A binder for this site on the transcription termination factor of Ureaplasma faces a mixed surface: leucine and valine side chains lie among lysines and acidic residues, on helices and a connecting loop. The problem is to cover the greasy parts without stranding polar groups away from water.

Target sequence: MKTQWAKRVKLFQFIYHWLITKKNKPIALKCALVDFDLDLNWINVGEYILDNYEQLTKMIKPLISKDWTFERLSYVEQALLLSAYGEYLVLKTPKKIIIDQTLITTHNYSNNESYKFINAILDQLLN

Starting binder, a 63-residue minibinder: SSEKARLRREKAVVDAEIDSLLERSRAFKRDPGGYSEATKQRNLDRIDELLIRRIAIKKRLAQ

Backbone model:
Amino acid sequence: MKTQWAKRVKLFQFIYHWLITKKNKPIALKCALVDFDLDLNWINVGEYILDNYEQLTKMIKPLISKDWTFERLSYVEQALLLSAYGEYLVLKTPKKIIIDQTLITTHNYSNNESYKFINAILDQLLN
Amino acid sequence: SSEKARLRREKAVVDAEIDSLLERSRAFKRDPGGYSEATKQRNLDRIDELLIRRIAIKKRLAQ
């Protein structure tokens, strides 16, 4: 049995892969299930992110900078923000849990400047 | 509506079959020589078919 943190990491990894490959939805979701071992509960989060990518990025963009775009973030930062926001919206996971768990993932997959950045963005985004 | 209730029941059946096929995929990985390539491929093809159906059901439910 896998912990909820491990399941969140799988979602993050799937979204990271999708941002790079840009595969169409049926192919992407098959990968999520078969290659990334997401279950159907978490695939609902992934599917929501794919379906609403433009809306989600539109909501994140103002929190970054007036002169900066979501696409200029590293794919790791993009995946961290999208995965956290998607879980918040789909699963209604409490804000504190999402931020704490996302920062653990950020620590494992990114650097200290990303850590501070992700924390600040999520604190504003998840309200 | 009764149409949305029917769609939700259909999705539940689809989801249950996908879960079963995913468990079968895990079994294939645990015992690589215990299953034919045709069996493994049929399993993947069925997952693909059910995902397409699942996507269509969810689109209808969102209307």
């Amino acid at each position: 049995m896998k912990t909820q943190w491990a399941k969140r990491v799988k979602l993050f990894q799937f979204i990271y892969h999708w941002l790079i490959t840009k595969k169409n939805k049926p192919i992407a979701l098959k990968c999520a299930l078969v290659d990334f071992d997401l279950d159907l509960n978490w695939i609902n989060v992934g599917e929501y992110i794919l379906d609403n990518y433009e809306q989600l990025t539109k909501m994140i963009k103002p929190l970054i900078s007036k002169d900066w775009t979501f696409e200029r973030l590293s794919y790791v930062e993009q995946a961290l923000l999208l995965s956290a926001y998607g879980e918040y919206l789909v699963l209604k996971t409490p804000k504190k849990i999402i931020i704490d768990q996302t920062l653990i993932t950020t620590h494992n997959y990114s650097n200290n400047e990303s850590y501070k950045f992700i924390n600040a963005i999520l604190d504003q985004l998840l309200n | 509506s009764s149409e949305k209730a029917r769609l939700r029941r259909e999705k539940a059946v689809v989801d249950a079959e996908i879960d079963s096929l995913l468990e079968r995929s895990r079994a294939f990985k645990r015992d690589p020589g215990g299953y034919s390539e045709a069996t493994k491929q049929r399993n993947l093809d069925r997952i693909d078919e059910l995902l397409i159906r699942r996507i269509a059901i969810k689109k209808r439910l969102a209307q």

The binder's first helix lies against target Leu33, Val34, Asp37 and Leu40, while its second meets target residues from Lys25 to Glu47. Nothing here is measured in a lab; every structure and outcome is a computed prediction. Each mutant is made from, and compared with, the best design so far, called the template.

## Ile18Leu

Ile18Leu gives a predicted affinity gain and becomes the template. Both side chains rest against target Leu40 from the first helix, so the contacts alone do not explain the gain. Leucine branches farther from the backbone and may fit that neighbour better.

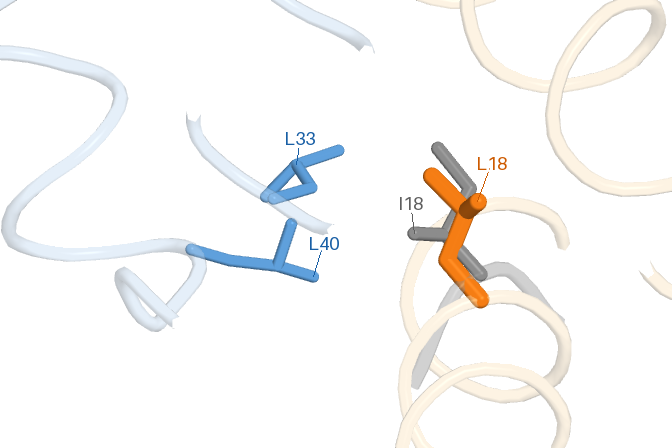
Ile18Leu, with the old side chain in gray, the new one in orange, and target Leu33 and Leu40 in blue. Dashes in these pictures mark polar contacts in a single prediction; some don't hold up in repeat predictions, and the text doesn't count them.

## Lys29Leu

The Lys29Leu mutant is predicted to lose much of its affinity and is dropped. In the template, this first-helix lysine donates a hydrogen bond to the backbone of target Val34. A leucine side chain cannot, which may be why the mutant has no reliable placement on the target.

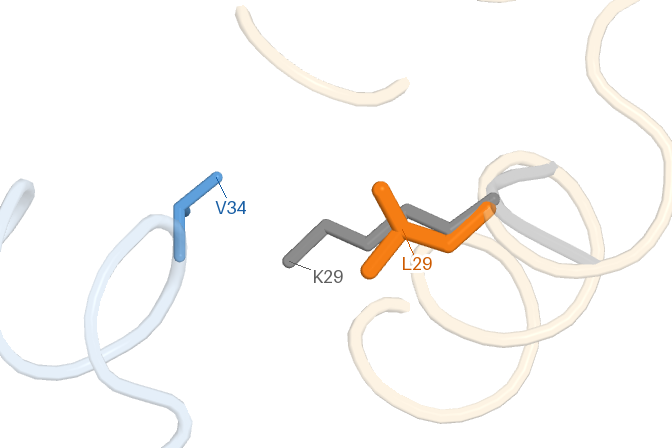
Lys29Leu laid onto the template's pose, with target Val34.

## Asp19Asn+Arg26Gln

With Asp19Asn+Arg26Gln in the first helix, modelled affinity rises, and both replacements enter the template. Binder residue 19 only grazes target Leu40 before and after. At position 26, a salt bridge to target Asp37 gives way to a hydrogen bond, while binder Lys29 gains a salt bridge to that aspartate. The carboxylate may be better served by this arrangement, but neither replacement can be credited alone.

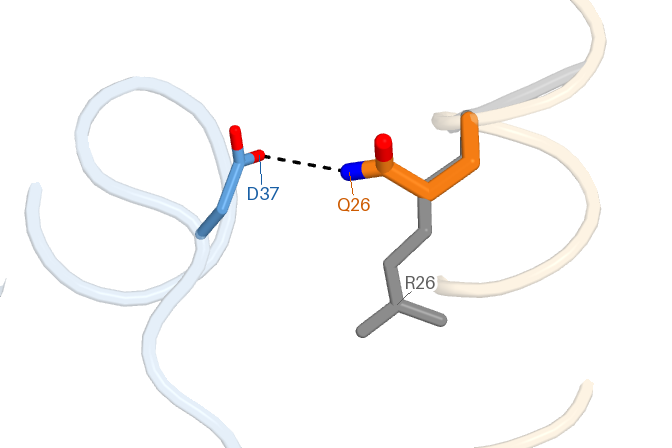
Arg26Gln with target Asp37.

## Asn19Trp

Asn19Trp brings a large loss in predicted affinity, so the binder keeps Asn19. Where asparagine hardly reaches target Leu40, tryptophan lies against both Asp39 and Leu40. Added contact need not help: the bulky ring may crowd the loop or screen the aspartate from water.

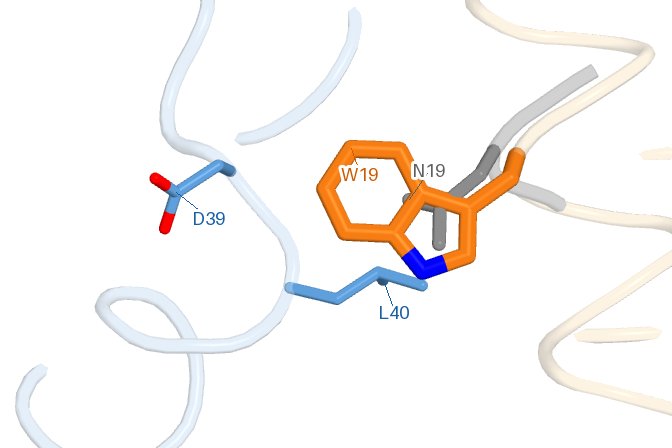
Asn19Trp with target Asp39 and Leu40.

## Leu51Ser

The Leu51Ser mutant loses computed affinity heavily and is set aside. From the second helix, Leu51 nestles against target Leu29, Lys30 and Leu33; with serine, the binder's position becomes uncertain. A small hydroxyl side chain probably leaves this largely nonpolar patch uncovered.

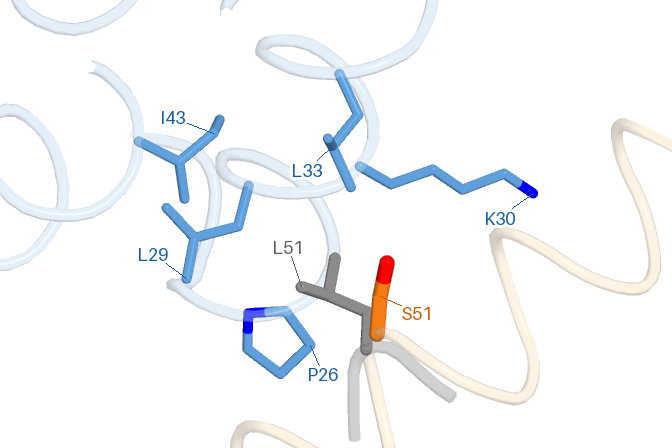
Leu51Ser with target Pro26, Leu29, Lys30, Leu33 and Ile43.

## Leu44Tyr+Ile47Leu

When the second helix carries Leu44Tyr+Ile47Leu, predicted affinity falls, and neither replacement is kept. Binder Leu44 sits against target Lys30 and Val34, which tyrosine only brushes. Binder residue 47 contacts target Val34 either way. Looser packing at position 44 is a plausible cause, though the two effects are not separated.

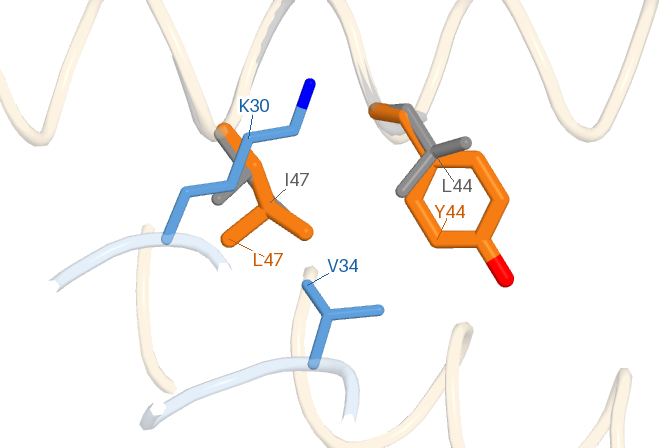
Leu44Tyr+Ile47Leu with target Lys30 and Val34.

## Ala12Arg

Ala12Arg leaves predicted affinity about level, and the template stays. Neither residue at this first-helix position makes a lasting contact with the target, so the added charge presumably faces solvent.

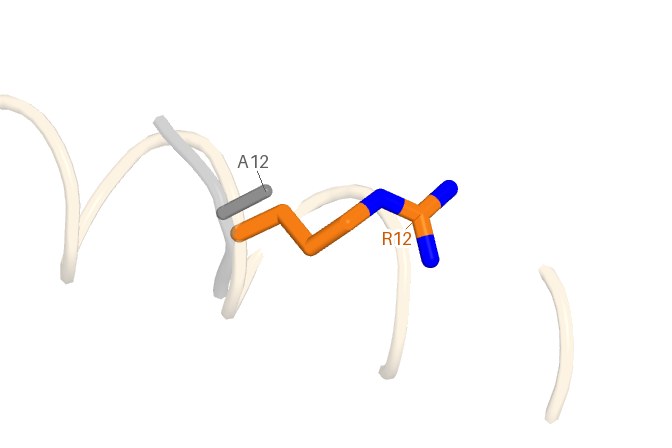
Ala12Arg, with no target residue near enough to draw.

## Leu18Ser

The Leu18Ser mutant is expected to lose affinity and is not retained. Serine scarcely meets target Leu40, against which the binder's leucine packs. Binder Arg54 now leans on Leu40, but apparently does not make up for the lost hydrophobic contact.

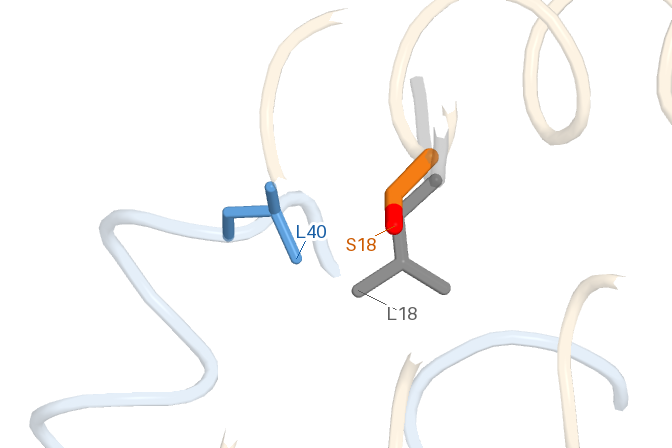
Leu18Ser with target Leu40.

## Asp15Ile

With Asp15Ile in the first helix, modelled affinity falls sharply, so Asp15 stays. The aspartate rests against target Leu40, whereas isoleucine makes only glancing contact. A greasy neighbour does not guarantee that a greasy replacement fits; isoleucine's branched shape may be awkward here.

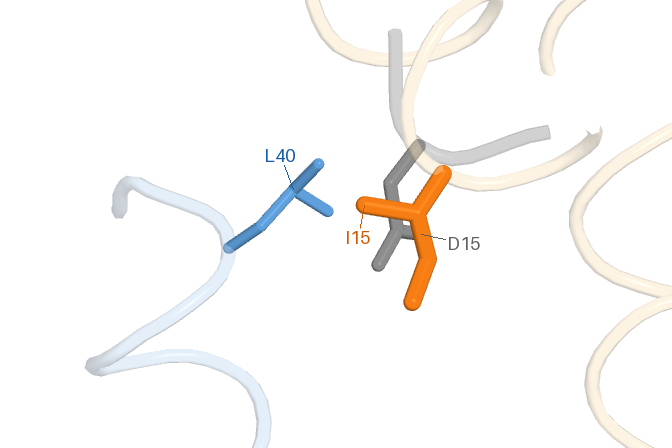
Asp15Ile with target Leu40.

## Asp48Asn+Lys58Leu

Asp48Asn+Lys58Leu produces a large predicted loss of affinity and is discarded. In the template's second helix, Asp48 packs and pairs its charge with target Lys30. Binder Lys58 does likewise with target Glu47 and hydrogen-bonds to target Asn44. The mutant cannot be placed with confidence, plausibly because two salt bridges go at once.

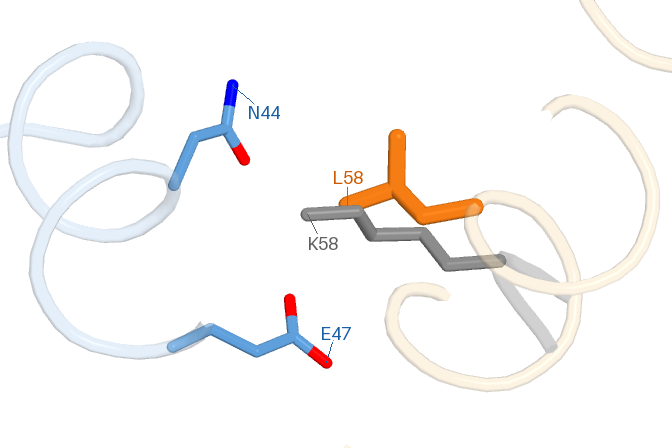
Lys58Leu from the double mutant, with target Asn44 and Glu47.

## Lys58Leu

The Lys58Leu single mutant loses predicted affinity, and the template is unchanged. Leucine gives up the hydrogen bond to target Asn44 and the salt bridge to target Glu47, which it merely skims. The loss is milder than the double mutant's, suggesting that binder Asp48 also contributes, although Asp48Asn is not tested alone.

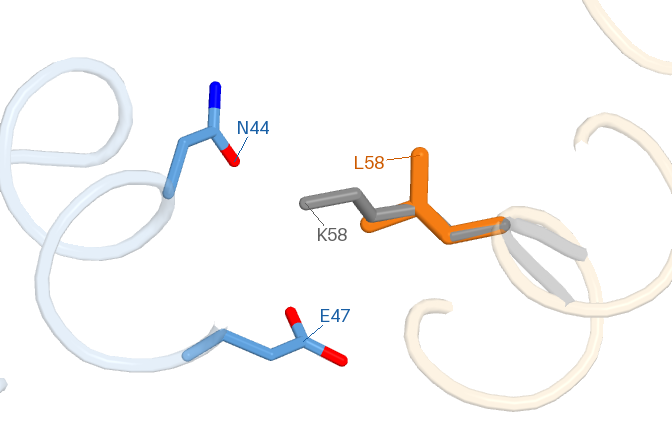
Lys58Leu with target Asn44 and Glu47.

## Leu51Phe+Arg54Leu

Modified through Leu51Phe+Arg54Leu, the binder drops steeply in computed affinity, and the pair is rejected. In the template's second helix, Leu51 covers target Leu29, Lys30 and Leu33, and Arg54 hydrogen-bonds to target Asn44. No dependable complex emerges for the mutant. The ring's bulk, the missing hydrogen-bond donor or both could be responsible.

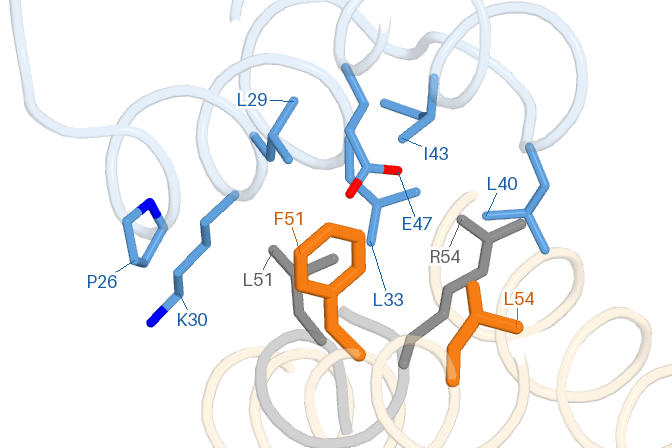
Leu51Phe+Arg54Leu with target Pro26, Leu29, Lys30, Leu33, Leu40, Ile43 and Glu47.

## Arg54Phe

Arg54Phe causes a large loss in predicted affinity, so Arg54 remains. Phenylalanine cannot reproduce the hydrogen bond to target Asn44, and the binding geometry is again uncertain. This position seems to need a polar donor, perhaps also a positive charge near target Glu47, with which Arg54 pairs in the starting design.

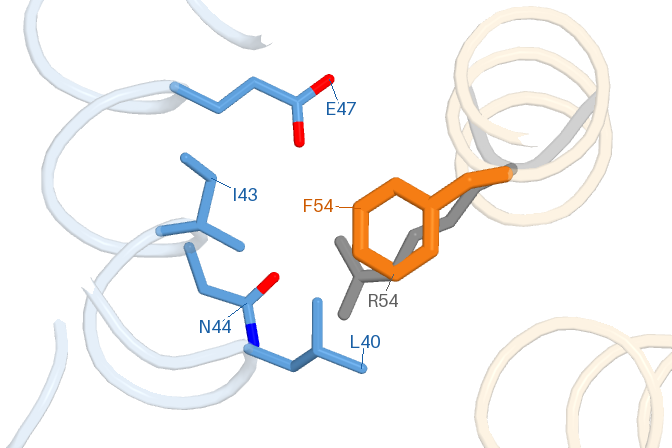
Arg54Phe with target Leu40, Ile43, Asn44 and Glu47.

## Leu18Ala

The Leu18Ala mutant is modelled as binding far more weakly and is dropped. Alanine retains little of leucine's contact with target Leu40, and binder Gln26 loses its hydrogen bond to target Asp37. Like serine, alanine seems too short; the lost bond may explain its steeper penalty.

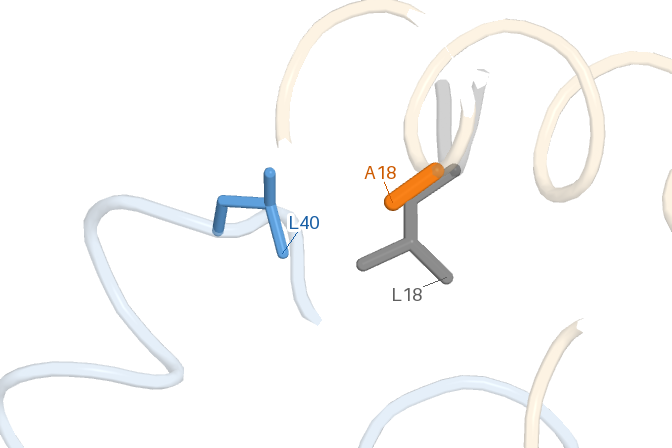
Leu18Ala with target Leu40.

## Leu22Val+Ile55Asn

With Leu22Val+Ile55Asn, predicted affinity falls a long way, and the template stands. On the binder's first helix, residue 22 keeps its contact with target Leu33. On the second, Ile55 lies across target Lys25, Pro26 and Leu29, whereas asparagine only grazes Lys25 and Glu47. Binder Ile47 also leaves target Val34, and binder Lys58 loses its bond to target Asn44. This points toward position 55 loosening the second helix, without excluding a cost from valine.

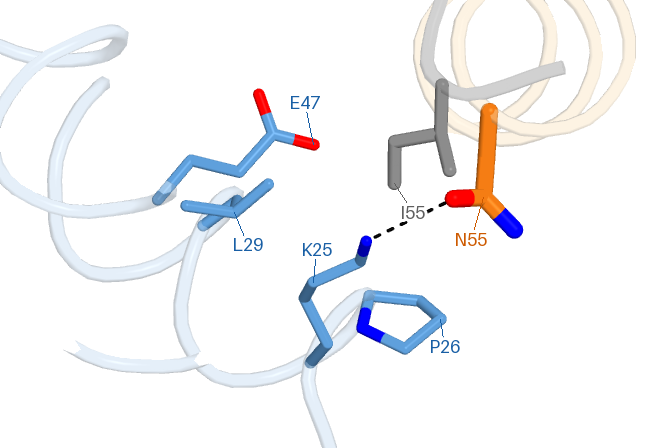
Ile55Asn with target Lys25, Pro26, Leu29 and Glu47.

## Leu22Gln

Leu22Gln yields a large predicted affinity gain and enters the template. Glutamine preserves leucine's packing against target Leu33 and adds hydrogen bonds to target Asp37 and the backbone of Leu33 and Leu38. Its methylene groups apparently serve the greasy surface while its amide satisfies polar groups where helix meets loop.

Elsewhere, binder Gln26 settles against target Asp37, and binder Ile47 shifts from target Val34 to Leu33. The gain comes despite binder Lys29 losing its salt bridge to Asp37 and binder Leu51 its contact with Leu33.

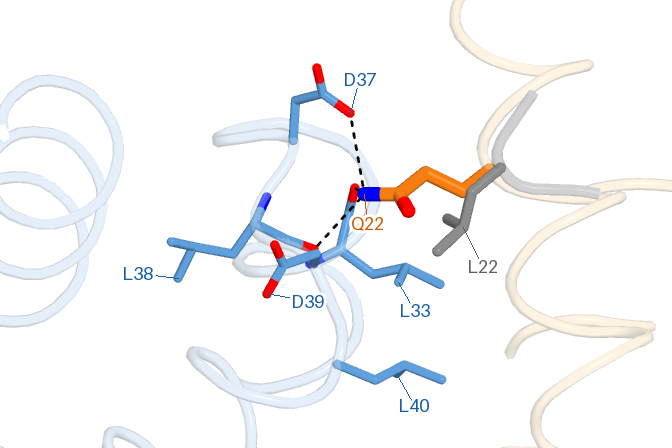
Leu22Gln with target Leu33, Asp37, Leu38, Asp39 and Leu40.

## The final design

The best design carries Ile18Leu+Asp19Asn+Leu22Gln+Arg26Gln. It is predicted to bind far better than the starting binder, with a confidently modelled interface.

Final sequence: SSEKARLRREKAVVDAELNSLQERSQAFKRDPGGYSEATKQRNLDRIDELLIRRIAIKKRLAQ

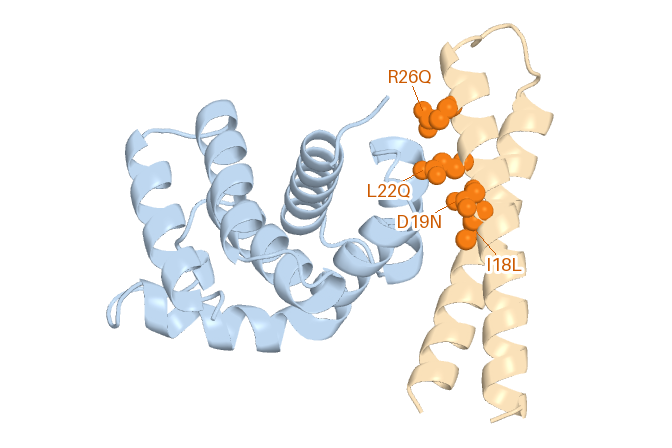
The whole final complex, with the target in pale blue, the binder in pale orange, and side chains that differ from the start as orange spheres.

## What the target wants

On the binder's first helix, the predictions favor Leu18 and Asp15 against target Leu40, and polar side chains around the loop. Gln22, which both packs and hydrogen-bonds, gives the clearest gain. Lys29 supplies a donor to the backbone of target Val34, while Gln26, beside target Asp37, is supported only together with Asn19.

On the second helix, they favor aliphatic residues at 51 and probably 44, 47 and 55, covering the target helix from Lys25 to Val34. Complementary charges border this strip: binder Arg54 and Lys58 toward target Asn44 and Glu47, and probably binder Asp48 toward target Lys30.

The predictions disfavor small side chains at binder positions 18 and 51, tryptophan at 19, and hydrophobic replacements for the charged residues at 15, 29, 54 and 58.